# Reading a minibinder interface, swap by swap

The target is a DUF222 domain-containing protein from a Chloroflexota bacterium, possibly just one domain of it.

Target sequence: MAKEAIAAEILAMAEADQKMRHEVSTDQRSWDRSVDERNAARMRAIVSQMGWPTTSKVGAQAEHMAWLLVQHAELEFQKECFALMAREPADEVCPRHLAYLEDRIRVREGLPQRYGTQLQKSGEGWQPLPTEEPDSLDARRQAVGLEPISEYLEGARRTLG

Starting binder, 69 residues: MLSVWEKLTKVRIKVADLKEKVEKMKEVIREAGKEDKEEIKEAIAYFFQDYGLPVKEVTELLDEVDKLQ

Computed backbone of the complex, before any changes:
């Protein structure tokens, strides 16, 4: 299948994903599981055919949107995709995206996070879900291009309330 | 006619370069009105939660929203 056609398909799936989520958030429709199910099924087929759709294969924008679609997929597919993405250099797969996906997988498996990207709101504000080795957290974040945890939490407070 | 949410989402999805993306989002915000303010904030919150837009850029967009009259 031509790279341009796959890139366009990934972008269209991202648009469908975002449209459904927006329409639910504004009460224009009910949640529609079939959008995520169809997108995940198609992403599995793409990955089976070409491996991870890296920047050199599909362009940076489609690669970023592939990561977004995997964020909404079932755990086993997320783990498969993480393993493929982790083998790629930083100019093929964004290190920040790898960090977010790793933390999402860890939380879903009941493990402490490495980068503190997954948050919960408690009585006095946004805090990371349990995160390992707090004394070196900002060093780990910096190594993958994330801002210090204090700046991330301030952004969450300002953006999410 | 596209809503402000749809305009911002198309920029997010179609523009790869982060600086260009933020500048185009600012243009959409500047052309919006005060009545769109809450919808814009909801879109920015969604972009933050989806991790497609880093905190520095989110803050720049929120600063732009604060300028709306």
């Amino acid at each position: 299948m031509a790279k341009e056609a796959i890139a366009a398909e990934i972008l269209a799936m991202a648009e469908a994903d975002q449209k459904m989520r927006h329409e639910v958030s504004t009460d224009q429709r009910s949640w529609d599981r079939s959008v995520d199910e169809r997108n995940a099924a198609r992403m599995r087929a793409i990955v089976s055919q070409m491996g991870w759709p890296t920047t050199s294969k599909v362009g940076a924008q489609a690669e970023h949107m592939a990561w977004l679609l995997v964020q909404h997929a079932e755990l086993e597919f997320q783990k498969e995709c993480f393993a493929l993405m982790a083998r790629e250099p930083a100019d093929e797969v964004c290190p920040r995206h790898l960090a977010y996906l790793e933390d999402r997988i860890r939380v879903r498996e009941g493990l402490p996070q490495r980068y503190g990207t997954q948050l919960q709101k408690s009585g006095e504000g946004w805090q990371p879900l349990p995160t390992e080795e707090p004394d070196s957290l900002d060093a780990r974040r910096q190594a993958v291009g994330l801002e210090p945890i204090s700046e991330y939490l301030e952004g969450a407070r300002r953006t999410l309330g | 006619m596209l809503s402000v949410w749809e305009k911002l989402t198309k920029v997010r999805i179609k523009v790869a370069d982060l600086k260009e993306k933020v500048e185009k989002m600012k243009e959409v915000i500047r052309e919006a009105g005060k009545e769109d303010k809450e919808e814009i904030k909801e879109a920015i919150a969604y972009f933050f939660q989806d991790y497609g837009l880093p905190v520095k850029e989110v803050t720049e967009l929120l600063d732009e929203v604060d300028k709306l009259q």

The site is mostly helical. The binder's first helix lies against target A14, E15, Q18, H22, Q61 and M65. Its third and fourth helices meet the target stretch from Y152 to L160, with binder D63 and D66 forming salt bridges to target R158.

All structures here are computed, and every verdict on binding comes from a prediction of the interface, not from a measurement. Each trial makes several swaps in the parent sequence, the best design so far. Swapped residues always belong to the binder, and the partners they touch belong to the target.

## Trial 1

We begin with A16I + I44V + A45P + L62Y. A45 rests on target T159 and L62 on R158 and T159, while A16 only grazes Q61 and I44 grazes T159.

The variant ranks far worse, with no reliable placement on the target. Proline lacks a backbone NH and may disrupt helix 3, though the other swaps could also contribute.

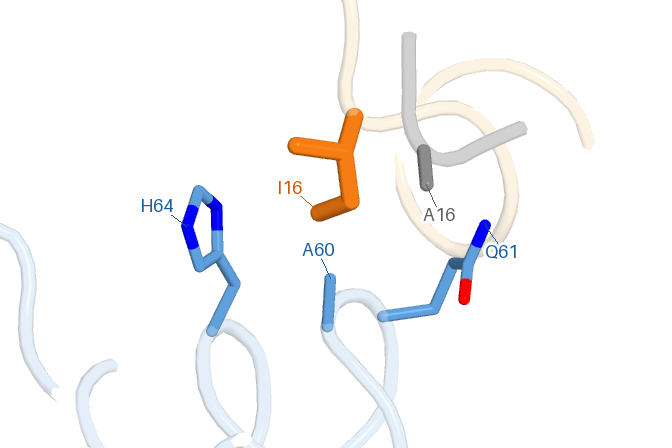
A16I near target A60, Q61 and H64, with the old side chain gray, the new one orange and target residues blue. Only one of the repeated predictions is pictured each time, with dashes for its possible hydrogen bonds; the discussion ignores those that don't recur across predictions.

## Trial 2

In K14L + K21P + P54L, both lysines lie at the fringe of target Q61, and K14 also brushes E15. The loop residue P54 leans on R96.

These swaps are predicted to be strongly deleterious, leaving the binding mode uncertain. Adding proline to a helix while removing one from a loop could disturb the binder's shape.

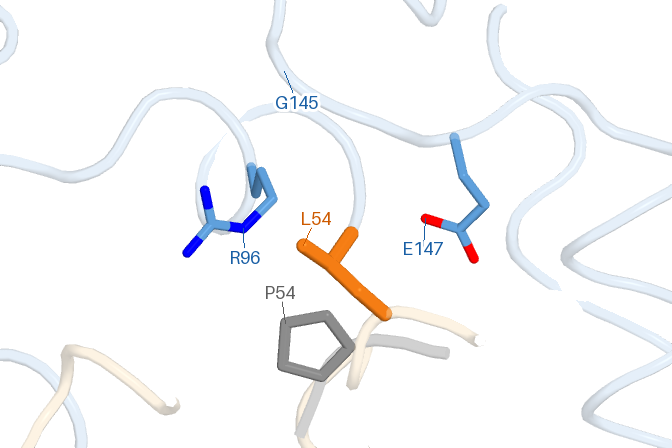
P54L with target R96, G145 and E147.

## Trial 3

Next comes K10L + I13N + A16H + T59D. I13 nestles against target A14, E15 and M65, and its backbone hydrogen-bonds to Q61. K10, A16 and T59 lightly touch E15, Q61 and R158, respectively.

The design ranks much worse, and no credible complex emerges. I13N is a natural suspect, since it puts a polar amide where a hydrophobic side chain was well packed.

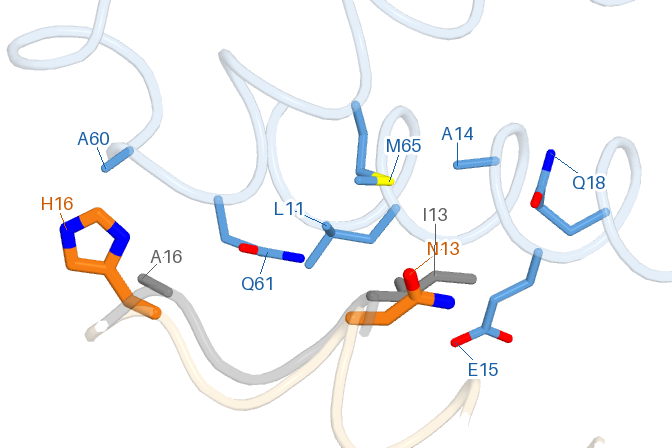
I13N and A16H with target A14, E15, Q61 and M65.

## Trial 4

Y46S + Y51L + D66Y alters Y46, which hydrogen-bonds to target Q18 and packs against Q18 and R21. Y51 skims W67, and D66 pairs with R158.

The predicted effect is severely deleterious. There is no dependable pose to inspect, but tyrosine cannot supply the charge of D66, which may be part of the cost.

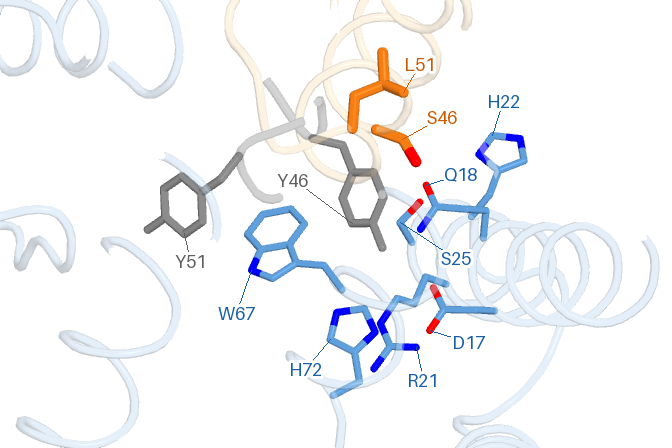
Y51L and Y46S, overlaid on the parent's pose, with target Q18, R21 and W67.

## Trial 5

Y46T + F48K + Y51F + D66N revisits those positions and their partners Q18, R21, W67 and R158. It also replaces F48, whose ring covers target Y152, G155, A156 and L160.

This variant ranks far below the parent sequence. F51 finds R96, Y100 and L146, but T46 hardly reaches Q18, K48 and N66 have no stable partner, and the bridge from binder D63 to R158 disappears. A charged lysine probably suits the nonpolar patch under position 48 poorly.

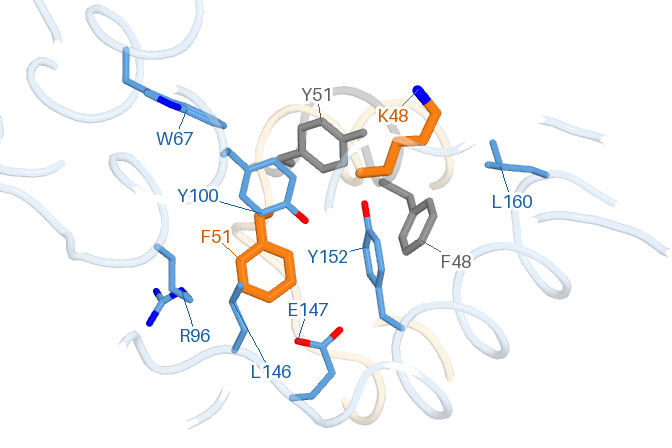
Y51F and F48K with target W67, R96, Y100 and Y152.

## Trial 6

Consider W5Y + D50K + Y51S + V55R. W5 lies on target H22, D50 hydrogen-bonds to H72, Y51 brushes W67, and V55 sits against E147 and Y152.

The combination is predicted to be highly deleterious, and its placement is unreliable. The added positive charges may be unwelcome near target R96 and R104.

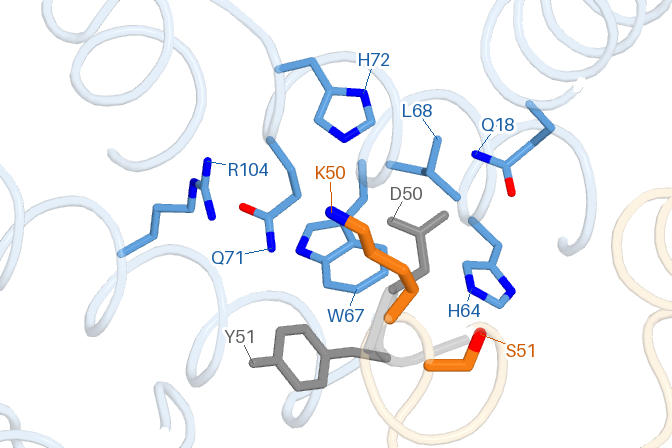
Y51S and D50K with target W67, H72 and R104.

## Trial 7

K10H + K14Y + A16L + Y51M changes residues with only glancing contacts: K10 with target E15, K14 with E15 and Q61, A16 with Q61, and Y51 with W67.

The result ranks worse. Y14 gains packing on L11 and a hydrogen bond to E15, L16 meets A60 and Q61, and M51 meets M65 and L68. However, the R12 hydrogen bond and Y46 packing at target Q18 vanish, so the gains may displace useful contacts.

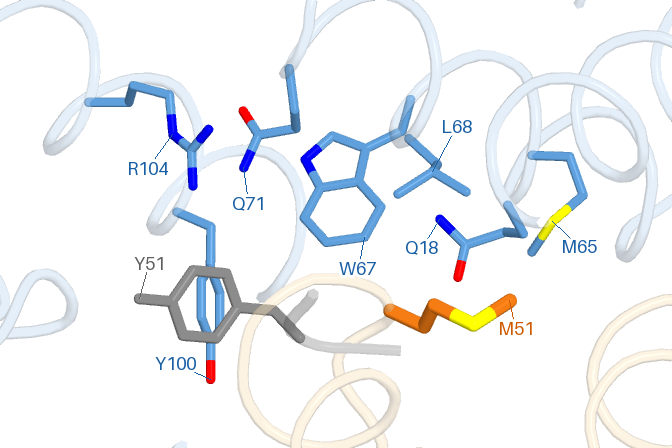
Y51M with target M65, W67 and L68.

## Trial 8

With A16R + I44M + P54M, longer side chains replace A16 and I44, which barely reach target Q61 and T159, and P54, which rests on R96.

The swaps are predicted to be very deleterious, and the binder has no convincing pose. As in trial 2, losing the loop's rigid proline might matter, but that swap is not isolated.

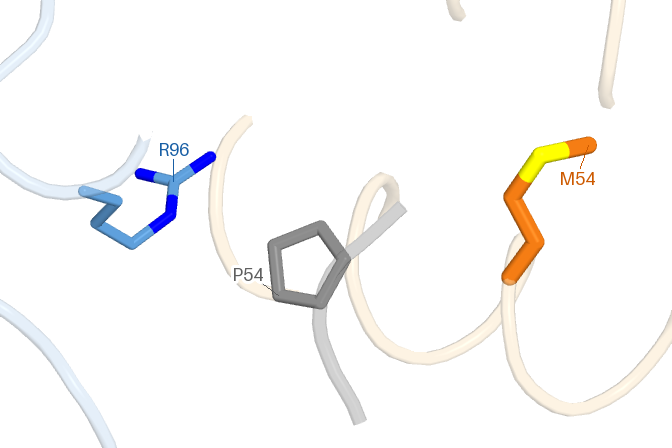
P54M, overlaid on the parent's pose, beside target R96.

## Trial 9

W5T + K10N + K14S + Y51W removes the ring lying on target H22. The lysines are marginal near E15 and Q61, as is Y51 near W67.

The variant ranks worse than its parent. T5 still touches H22 and W51 reaches M65, but N10 has no steady partner and binder Y46 slips off R21. Threonine may offer the histidine too little surface.

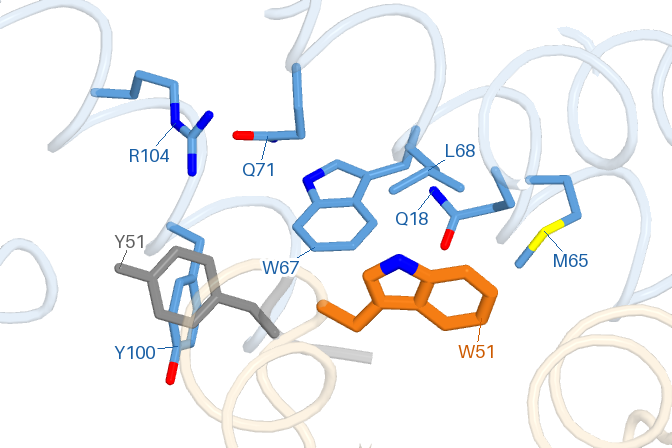
Y51W with target M65, W67 and L68.

## Trial 10

Now take I13W + V15Q + V55M + D63G. I13 packs against target A14, E15 and M65, V15 grazes Q61, V55 contacts E147 and Y152, and D63 bridges to R158.

A large deleterious effect is predicted, with no trustworthy complex. Tryptophan may overfill the space at position 13, while glycine removes a charge and tends to loosen helices.

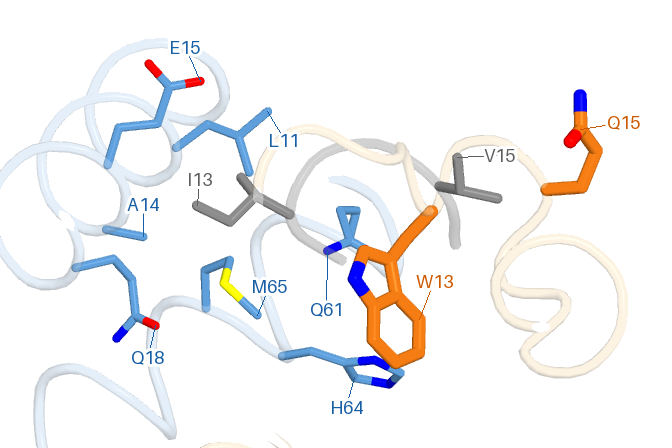
I13W and V15Q, overlaid on the parent's pose, with target A14, E15, Q61 and M65.

## Trial 11

K21L + Y46W + P54Y + D63Y affects the slight contact of K21 with target Q61, the hold of Y46 on Q18 and R21, the packing of P54 on R96, and the D63 bridge to R158.

It ranks worse. Y54 hydrogen-bonds to R96 and the G145 backbone, so proline is not required for a pose. W46 keeps only R21, binder V55 loses its packing, and both salt bridges to R158 go, which plausibly outweighs the new bonds.

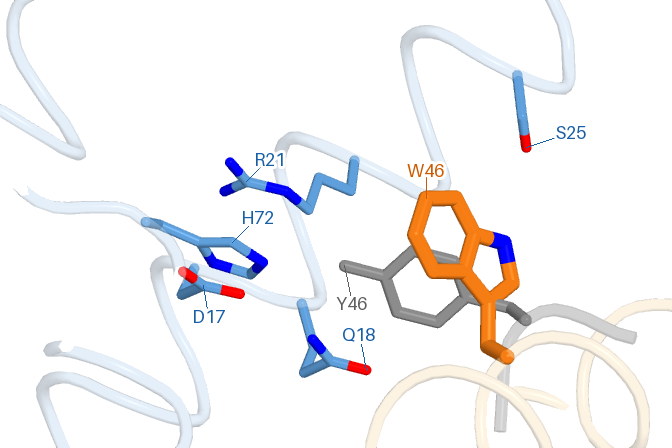
Y46W with target Q18, R21 and S25.

## Trial 12

In A16Q + E39Q + F48H + Y51H, the main contact at stake is F48 on the patch around target Y152 and A156. A16, E39 and Y51 just brush Q61, H22 and W67, respectively.

The set is predicted to be deleterious. Q16 packs on A60, Q39 on H22, and H51 hydrogen-bonds to Q18. H48 bonds to the Y152 backbone but no longer covers A156 or L160, suggesting that a polar ring serves this patch less well.

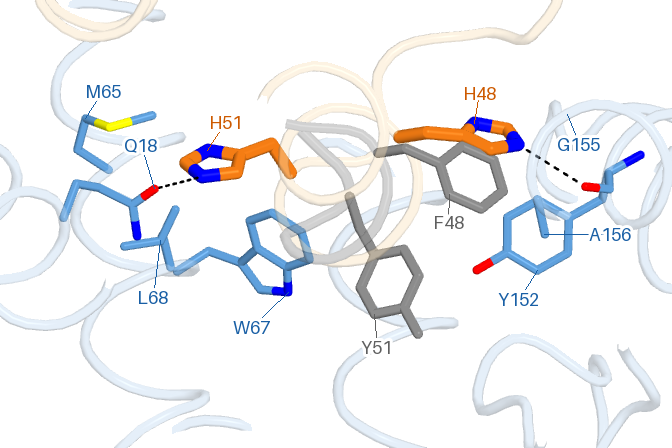
Y51H and F48H with target Q18, L68, Y152 and A156.

## Trial 13

D50Y + P54A + D66S replaces a hydrogen bond partner of target H72, the proline against R96, and an acid paired with R158.

The design ranks far worse and has no well-defined binding mode. Removing two negative charges facing an arginine-bearing surface is one possible explanation.

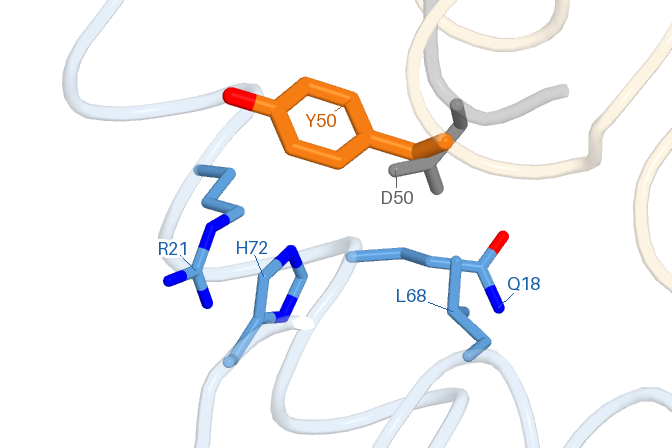
D50Y with target Q18, L68 and H72.

## Trial 14

W5E + K21R + Y51D + T59Q changes W5, packed on target H22, along with K21, Y51 and T59, which skim Q61, W67 and R158, respectively.

This is predicted to be deleterious. Yet E5 hydrogen-bonds to H22, D51 to H64, and Q59 to R158. The contacts do not explain the drop, although losing tryptophan's broad face may contribute.

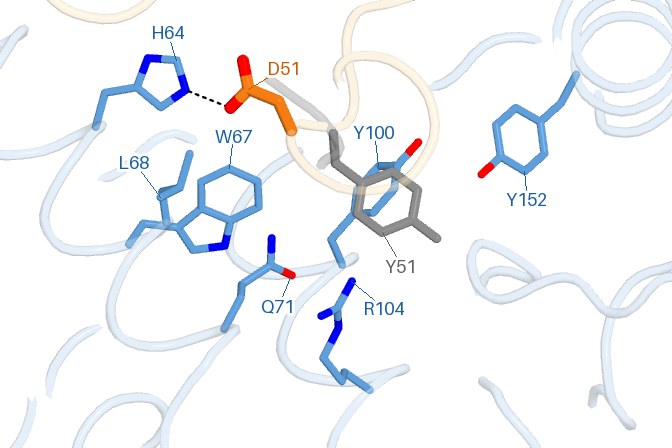
Y51D with target H64, W67 and L68.

## Trial 15

For S3Q + I44Q + P54E + V55H, S3 has no steady partner and I44 grazes target T159. P54 lies against R96, and V55 against E147 and Y152.

The variant ranks much worse, without a reliable pose. Polar replacements for nonpolar residues could weaken the interface or the binder's own fold.

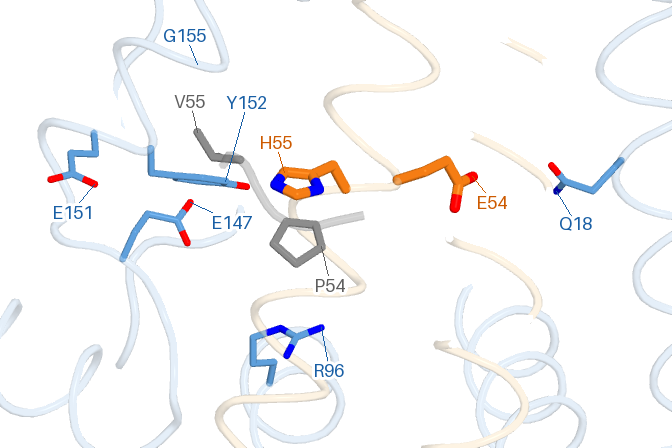
V55H and P54E, overlaid on the parent's pose, with target R96, E147 and Y152.

## Trial 16

E6R + R12F + T59M starts from an E6 with no steady partner. R12 hydrogen-bonds to target Q18 and, through its backbone, to Q61, while T59 hardly touches R158.

The variant ranks better and becomes the parent sequence. F12 packs on M65, M59 lies along E154 and R158, and binder I13 gains Q18; R6 has no steady contact. Added nonpolar packing probably repays the lost hydrogen bonds, though the swaps share the credit.

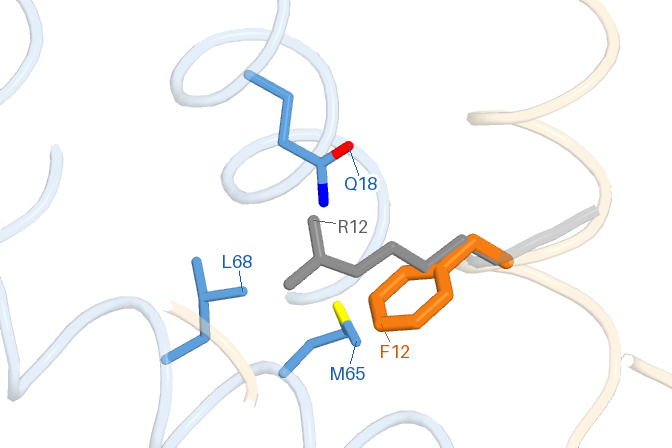
R12F with target Q18, M65 and L68.

## Trial 17

Next is K14S + Y46N + F48L + L62A. In the current parent, the K14 backbone bonds to target Q61 and Y46 only grazes R21. F48 covers Y152, G155 and A156, and L62 rests on R158.

These swaps are predicted to be beneficial, and all are carried forward. L48 keeps the patch and adds a backbone hydrogen bond to Y100. N46 bonds to Q18, the A62 backbone bonds to R158, and binder R6 now pairs with target E15. Smaller side chains may let the helices settle more snugly.

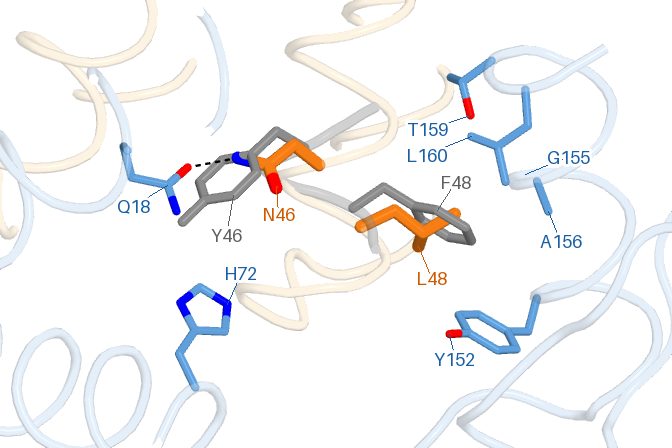
F48L and Y46N with target Q18, Y152, G155 and A156.

## Trial 18

S14N + N46Y + Y51D + A62L restores the starting residues at 46 and 62. S14 brushes target Q61, N46 bonds to Q18, and A62 contacts R158. Y51 now bonds to Q18 and packs on Q18 and L68.

The design ranks better, making it the new parent sequence. D51 touches L68 and bonds through its backbone to H64, and L62 packs on R158 and T159, while N14 and Y46 make only faint contacts. Fuller packing at 62 may help. Y51D also appeared in the lower-ranked trial 14, so its value may depend on the accompanying residues.

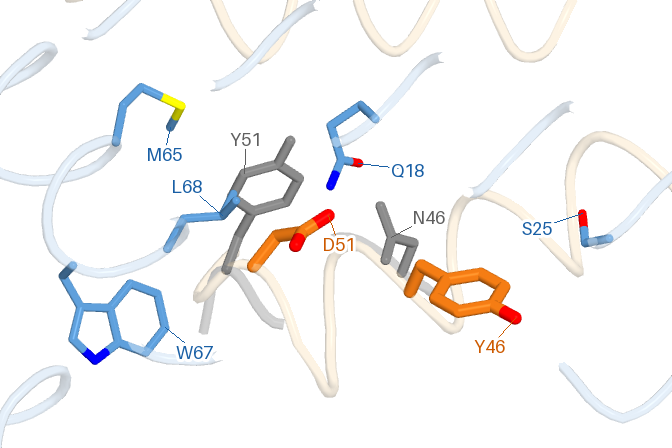
Y51D and N46Y with target Q18, S25 and L68.

## Trial 19

W5I + L48I + L62Q alters W5 on target H22 and S25, and L62 on R158 and T159. L48 covers Y152, G155 and A156, with its backbone bonded to Y100.

The change is predicted to be strongly deleterious. I5 loses S25, I48 loses A156 and Y100, and Q62 loses T159. Binder R6 trades target E15 for E23. Shape seems to matter alongside hydrophobicity, since isoleucine branches closer to the backbone than leucine does.

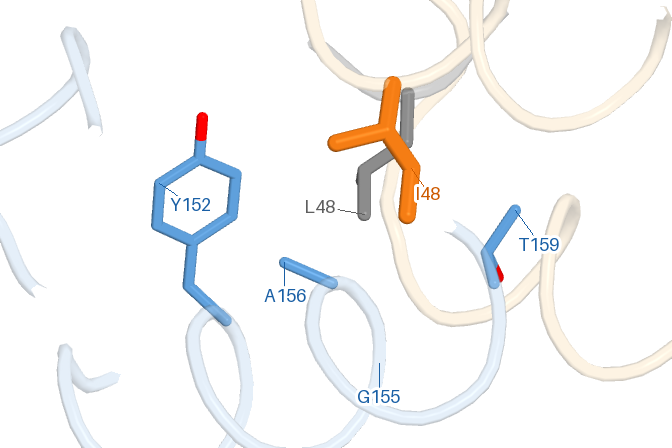
L48I with target Y152, G155, A156 and T159.

## What the predictions favor

The best design is that of trial 18. It ranks far better than the start, has a confidently predicted interface, and carries E6R + R12F + K14N + F48L + Y51D + T59M.

Final sequence: MLSVWRKLTKVFINVADLKEKVEKMKEVIREAGKEDKEEIKEAIAYFLQDDGLPVKEVMELLDEVDKLQ

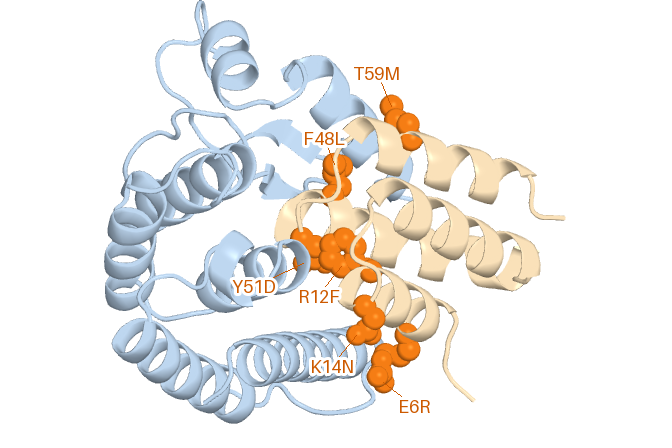
The final complex, with the target pale blue, the binder pale orange and side chains that differ from the start as orange spheres.

Because swaps always come in groups, these preferences are inferences. On helix 1, the predictions favor a broad aromatic at 5 against target H22, and hydrophobic F12 and I13 around target M65. Positive residues at 6 and 10 complement target E15.

On helices 3 and 4, they favor leucine at 48 over target Y152, G155 and A156, compact V55 beside Y152, and nonpolar M59 and L62 along R158. Acids complete the interface: binder D50 pairs with target R104, and D63 and D66 with R158.

The predictions argue against prolines inside helices, polar or oversized residues at 13, polar residues at 48, and removing those acids. They also caution against gaining contacts at the rim while losing established packing and salt bridges.